# Nanobody mutations against a DUF1934 family protein

The target is a DUF1934 family protein from Carnobacteriaceae.

Target sequence: MRKVKINFISTIKQENVLKVKKEYIGHLIEKNHCYYLRYKDAEYGKVTVKYDKVTHTITCLWENHHVKRMVFSMEYVTEMLYQLPQSHLLLDVHTMMLNVDIFEDLLKKIVFAYQLKEKDDIFGEYTIQYDIRPC

Starting nanobody, numbered sequentially along the chain: QVQLQESGGGLVQAGGSLRLSCAASGNKSARKFLGWYRQAPGKEREFVAAITYRGDTSYADSVKGRFTISRDNAKNTVYLQMNSLKPEDTAVYYCASLLQGYWGQGTQVTVSS

Predicted complex (target, then binder):
Amino acid sequence: MRKVKINFISTIKQENVLKVKKEYIGHLIEKNHCYYLRYKDAEYGKVTVKYDKVTHTITCLWENHHVKRMVFSMEYVTEMLYQLPQSHLLLDVHTMMLNVDIFEDLLKKIVFAYQLKEKDDIFGEYTIQYDIRPC
Amino acid sequence: QVQLQESGGGLVQAGGSLRLSCAASGNKSARKFLGWYRQAPGKEREFVAAITYRGDTSYADSVKGRFTISRDNAKNTVYLQMNSLKPEDTAVYYCASLLQGYWGQGTQVTVSS
């Protein structure tokens, strides 16, 4: 477990680009061919970002969100469950890009882009970037 | 860029009806999953209703059977028909673009006894 500084950038791709930038102090854990980035967000609570080196997948978990879990893979379409009090919305997650930078066994950067879809209907387009450094 | 403009709030007697409108403009994706939240004085904002582009709906238990969410995709407008209004429904009602996390400025609904 290593203490890290995390720069987070979320880009919502619409006709005009909207960026959300946040900084966190968190922890980086390497175990069983996976990196785990863990931090707390004021709105979403505990957040875990897992990178699996074997499958080349990102898994995101949020404690306090309508979406508890997302998986990003260049190999297959995954599903996102958006939870509401008495209902849910199920959308397909199409990962368009997934790049991970590891230097000397240290996770340095994650960048992925995805679309949320139902059949041919696009519900959102996003690019997520994490820059990670020891602190 | 998403803009959400609520209208149709006002003062109504208990048992009465109001229809709220939300005109949505900007990015096509931002208009696909819209909903209504409300916030009464001194309380946390709470979910009221949501509707997808295809018309699938979801409601909070407190409004089921009394409120109906609908949409007109040609006008990019979402409606909240509120029937059998109670004093407990008094709140500021906000339109929201749920997947993008955008909120309008809100419209006041006041239900008198």

All structures, and every call on whether a mutation helps, hurts or preserves binding, are computed rather than measured.

## Trial 1: L98Y

We'd expect L98Y to bind more weakly than the incumbent, here the starting design. The binder's Leu98, in CDR3, only grazes target Tyr82. A rigid aromatic ring may not fit there, but the variant has no reliable pose to check.

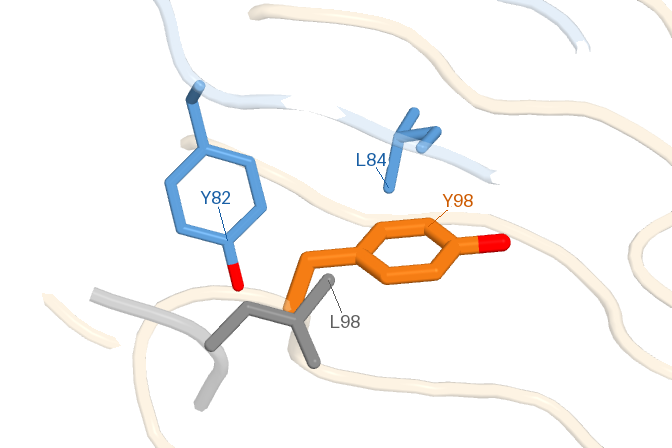
L98Y near target Tyr82 and Leu84, with the old side chain gray, the new one orange and target residues blue. Here and below, any dashes link polar atoms that lie close in one sampled model; only those that persist from model to model count as bonds in the text.

## Trial 2: N27Q/F33L/Y53I

The predicted verdict on N27Q/F33L/Y53I is destabilizing for binding. In CDR1, Asn27 rests against target Gln14, and Phe33 against target Tyr82, Leu84 and Leu89. Tyr53 in CDR2 has no consistent contact. Shrinking Phe33 could loosen that hydrophobic packing, but with simultaneous mutations and an uncertain pose, none can be singled out.

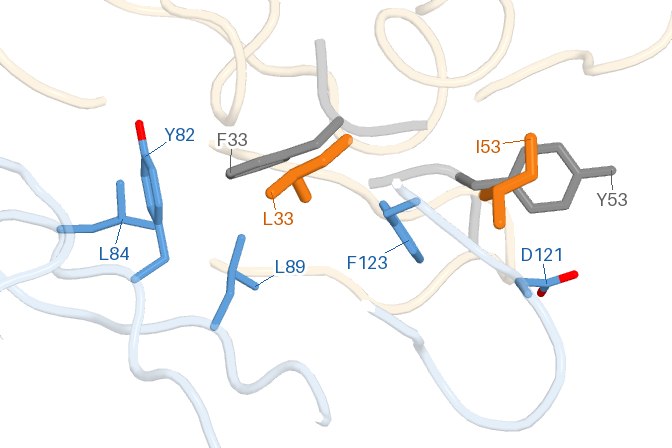
F33L and Y53I with target Tyr82, Leu84, Leu89, Asp121 and Phe123.

## Trial 3: L98R

If L98R goes in, the incumbent is predicted to remain the better binder. Leucine's light contact with target Tyr82 gives way to a complex that can't be modelled reliably. Like tyrosine, arginine is larger and more polar, and either property could be the trouble.

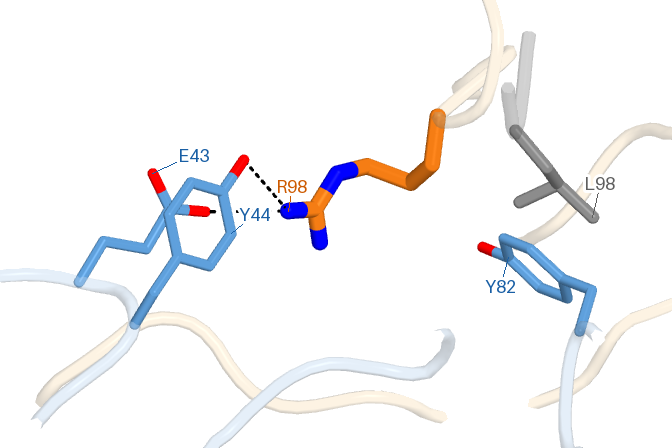
L98R with target Glu43, Tyr44 and Tyr82.

## Trial 4: L99R

For L99R, expect weaker binding than the incumbent's. CDR3's Leu99 sits against target Tyr82 and Phe123, and its backbone hydrogen-bonds to target Tyr126. The variant's placement is uncertain, but partly burying a charge in this hydrophobic patch is probably costly.

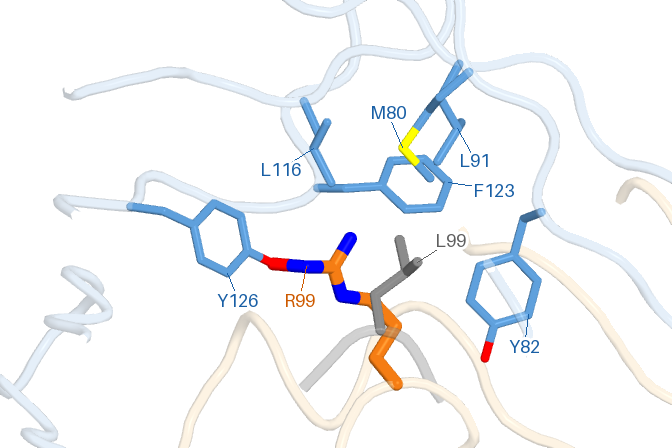
L99R among target Met80, Tyr82, Leu91, Leu116, Phe123 and Tyr126.

## Trial 5: Y59R

Y59R comes out roughly neutral for predicted binding, and the incumbent stays. CDR2's Tyr59 just brushes target Gln86, and arginine finds no lasting partner. Binder Thr52 gains packing with target Leu89, while binder Lys64, Leu99 and Tyr102 lose contacts with target Gln86, Tyr126 and Leu18, respectively. Position 59 looks peripheral.

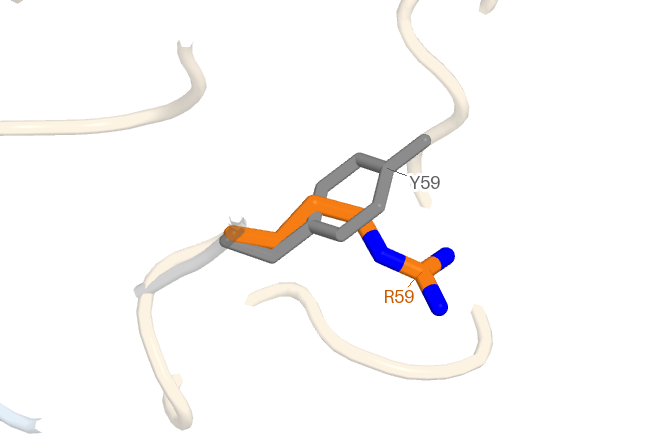
Y59R, with the old binder laid onto the new pose and no target residue close enough to draw.

## Trial 6: L99Y

Make L99Y, and the incumbent should still bind better in the model. Tyrosine could in principle keep leucine's packing against target Tyr82 and Phe123, yet no dependable pose emerges. Together with arginine, this suggests a site with little room for a larger side chain.

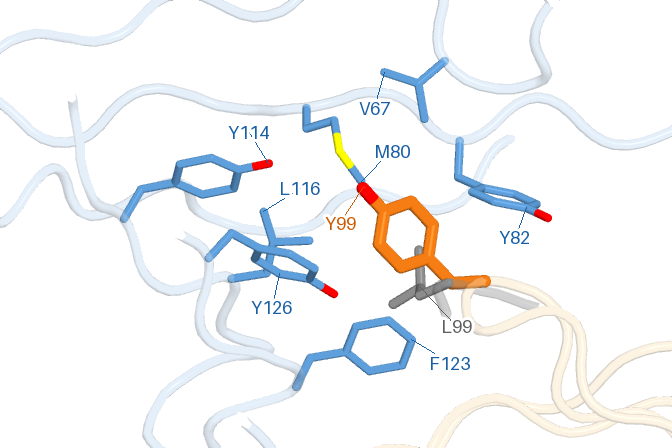
L99Y among target Met80, Tyr82, Leu116, Phe123 and Tyr126.

## Trial 7: D56N

We'd expect D56N to bind far more strongly, so it becomes the incumbent. CDR2's Asp56 has no regular partner, whereas Asn56 hydrogen-bonds to target Glu118. The likely explanation is that a carboxylate repelled by Glu118 becomes a neutral hydrogen-bond donor.

Binder Thr52 now also hydrogen-bonds to Glu118 and lies against target Leu89 and Phe123. The gain comes despite lost salt bridges, from binder Lys32 to target Asp121 and from binder Arg54 to Glu118, and despite binder Phe33 leaving target Leu84.

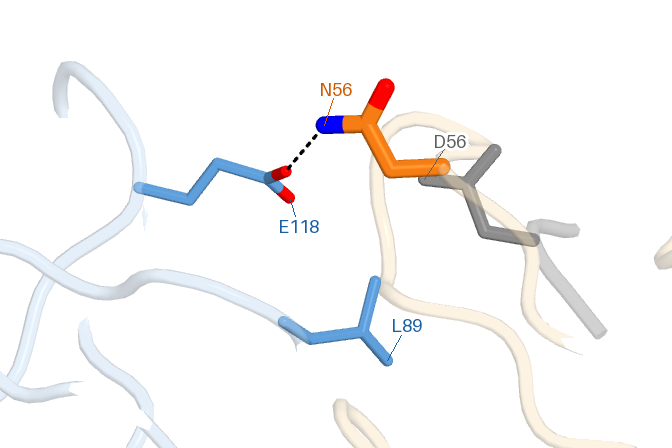
D56N with target Leu89 and Glu118.

## Trial 8: N27K

The computed verdict on N27K is strongly destabilizing for binding. Asn27 nestles against target Gln14, and with lysine the binder has no trustworthy placement. A short, neutral side chain may suit this spot better than a long, charged one.

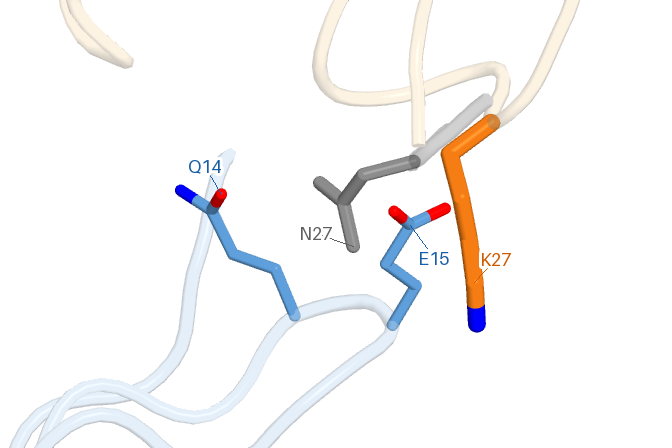
N27K with target Gln14 and Glu15.

## Trial 9: G26A

With G26A, the incumbent is predicted to stay far ahead. CDR1's Gly26 skims target Glu15, and alanine makes no persistent contact. Binder Asn27 and Ser29 gain contacts with target Gln14, and Ser29 hydrogen-bonds to the backbone of target Phe123. However, binder Ser29, Thr52 and Tyr53 all stop packing against Phe123. Glycine may permit a loop shape that keeps the binder seated there.

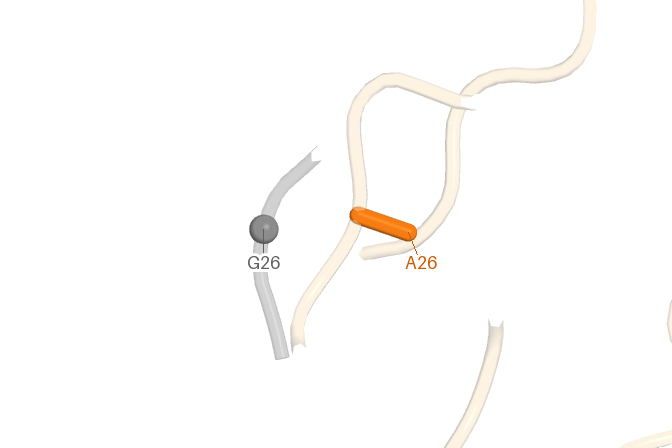
G26A, with no target residue close enough to draw.

## Trial 10: T52V

For T52V, expect much weaker binding than the incumbent's. CDR2's Thr52 touches target Leu89, Glu118 and Phe123 and hydrogen-bonds to Glu118. Valine is nearly the same shape but has a methyl in place of the hydroxyl. The variant's pose is unresolved, but losing that hydrogen bond is the natural suspect.

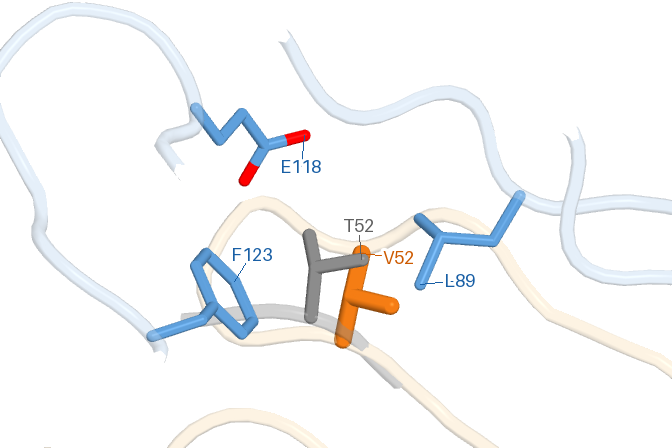
T52V with target Leu89, Glu118 and Phe123.

## Trial 11: F33E

F33E is judged heavily destabilizing for binding in the prediction. The incumbent's Phe33 lies against target Tyr82, Leu89 and Phe123, and glutamate yields no credible pose. It presumably gives up the ring's packing and puts a charge against a greasy surface.

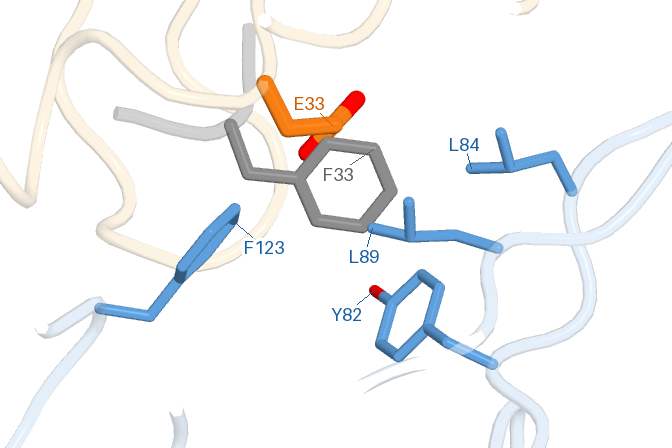
F33E with target Tyr82, Leu84, Leu89 and Phe123.

## Trial 12: L99F

If L99F goes ahead, the incumbent remains by far the better predicted binder. Leu99 now fits among target Tyr82, Leu91, Leu116 and Phe123, but phenylalanine reaches only Tyr82. Binder Ser29 and Tyr53 also lose their packing with Phe123, and binder Gln100 loses its hydrogen bond to that residue's backbone. Since even a nonpolar replacement fares badly, size and shape probably matter here.

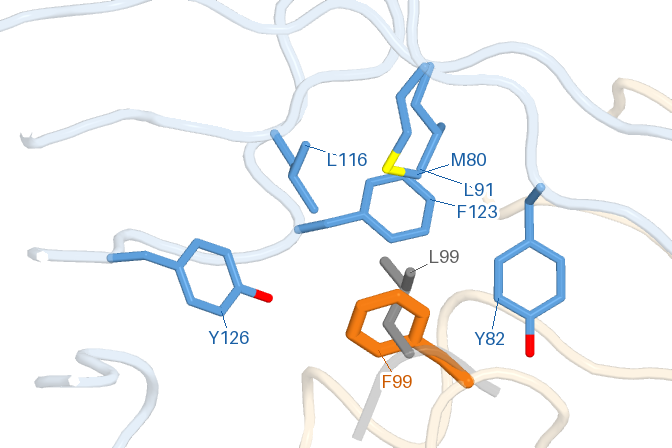
L99F among target Met80, Tyr82, Leu91, Leu116, Phe123 and Tyr126.

## Trial 13: S29Y

We'd expect S29Y to bind more strongly, and it takes over as incumbent. CDR1's Ser29 touches target Phe123 and hydrogen-bonds to the backbone of target Ile122. Tyrosine trades that bond for one to target Glu125 and spreads across target Lys13, Gln14 and the stretch from Ile122 to Glu125. Binder Arg54 also gains packing with target Asp121. The ring seems to cover surface that serine cannot reach.

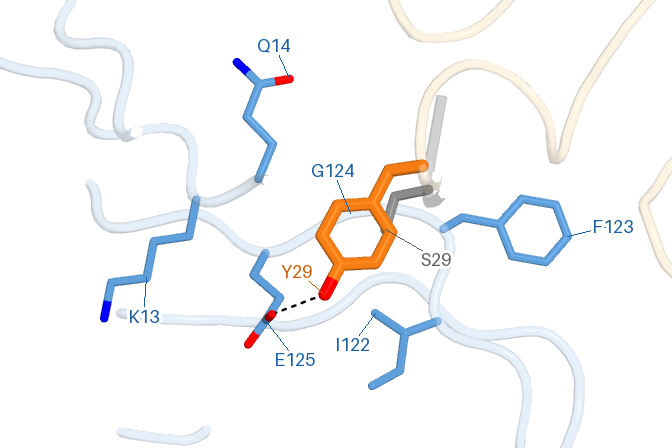
S29Y with target Lys13, Gln14, Ile122, Phe123, Gly124 and Glu125.

## Trial 14: S58Q

The modelled verdict on S58Q is sharply destabilizing for binding. CDR2's Ser58 hydrogen-bonds to target Ser87 and touches target Leu89. Glutamine keeps the bond, adds one to the backbone of target His88, and packs against target Leu84 and Ser87 instead.

Meanwhile, binder Lys32, Tyr53 and Arg54 lose contacts with target Ile122, Phe123 and Glu118, respectively. The longer side chain may gain its local contacts by levering the binder off more valuable ones.

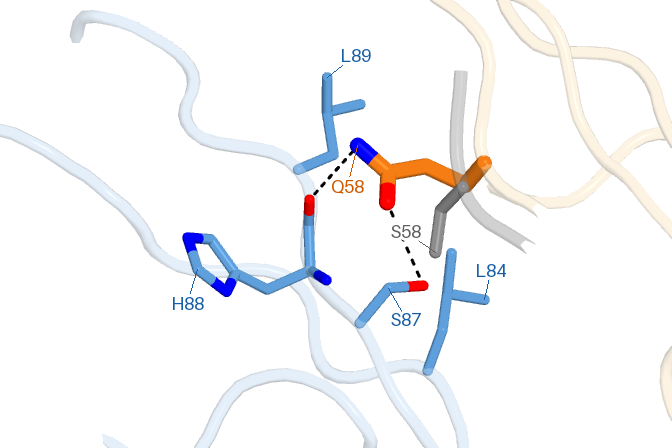
S58Q with target Leu84, Ser87, His88 and Leu89.

## Trial 15: A30V/T57H/L98M

With A30V/T57H/L98M, the incumbent is predicted to be outperformed, so these mutations are kept. Position 30 in CDR1 still has no stable contact, and position 57 in CDR2 still only grazes target Leu89. Met98 retains leucine's packing and backbone hydrogen bond with target Tyr82, while binder Thr52 loses touch with Leu89. These contacts don't explain the gain, and no single mutation can be credited.

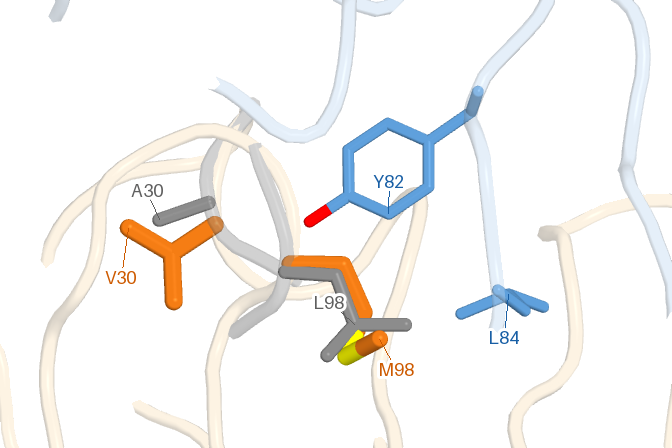
L98M and A30V with target Tyr82 and Leu84.

## The final design

The best design overall carries S29Y/A30V/D56N/T57H/L98M. It has a confidently modelled interface and is predicted to bind far better than the starting nanobody.

Final sequence: QVQLQESGGGLVQAGGSLRLSCAASGNKYVRKFLGWYRQAPGKEREFVAAITYRGNHSYADSVKGRFTISRDNAKNTVYLQMNSLKPEDTAVYYCASMLQGYWGQGTQVTVSS

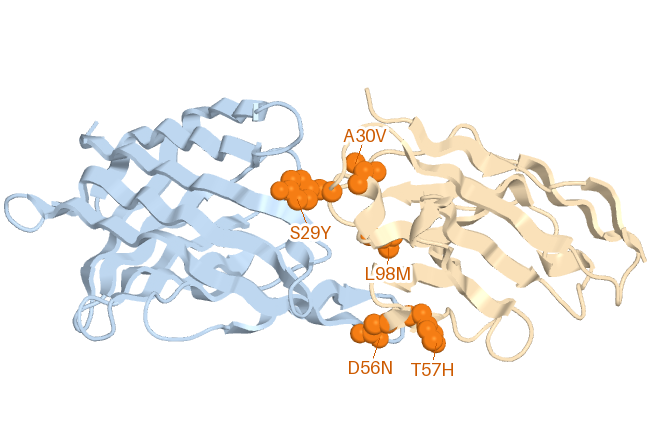
The final complex, with the target pale blue, the binder pale orange and side chains that differ from the start as orange spheres.

## What this target wants

The predictions favor a binder gathered around target Phe123, which binder Tyr29, Lys32, Phe33, Thr52, Tyr53 and Leu99 all touch. Keep the adjoining hydrophobic surface covered, with an aromatic ring at binder position 33 and leucine at 99. At 29, they favor a tyrosine that reaches target Glu125.

Near acidic target Glu118 and Asp121, they favor Thr52's hydroxyl, Arg54's positive charge and neutral asparagine at 56. Asn56's own hydrogen bond is not evident in the final model, so removing the negative charge may matter more. Gly26, Asn27 and Ser58 are best left small, and 98 appears to suit leucine or methionine.

The predictions argue against charge at 33, lysine at 27, and arginine or aromatic rings at 98 and 99. Be wary, too, of any mutation that adds local contacts while loosening the hold on target Phe123.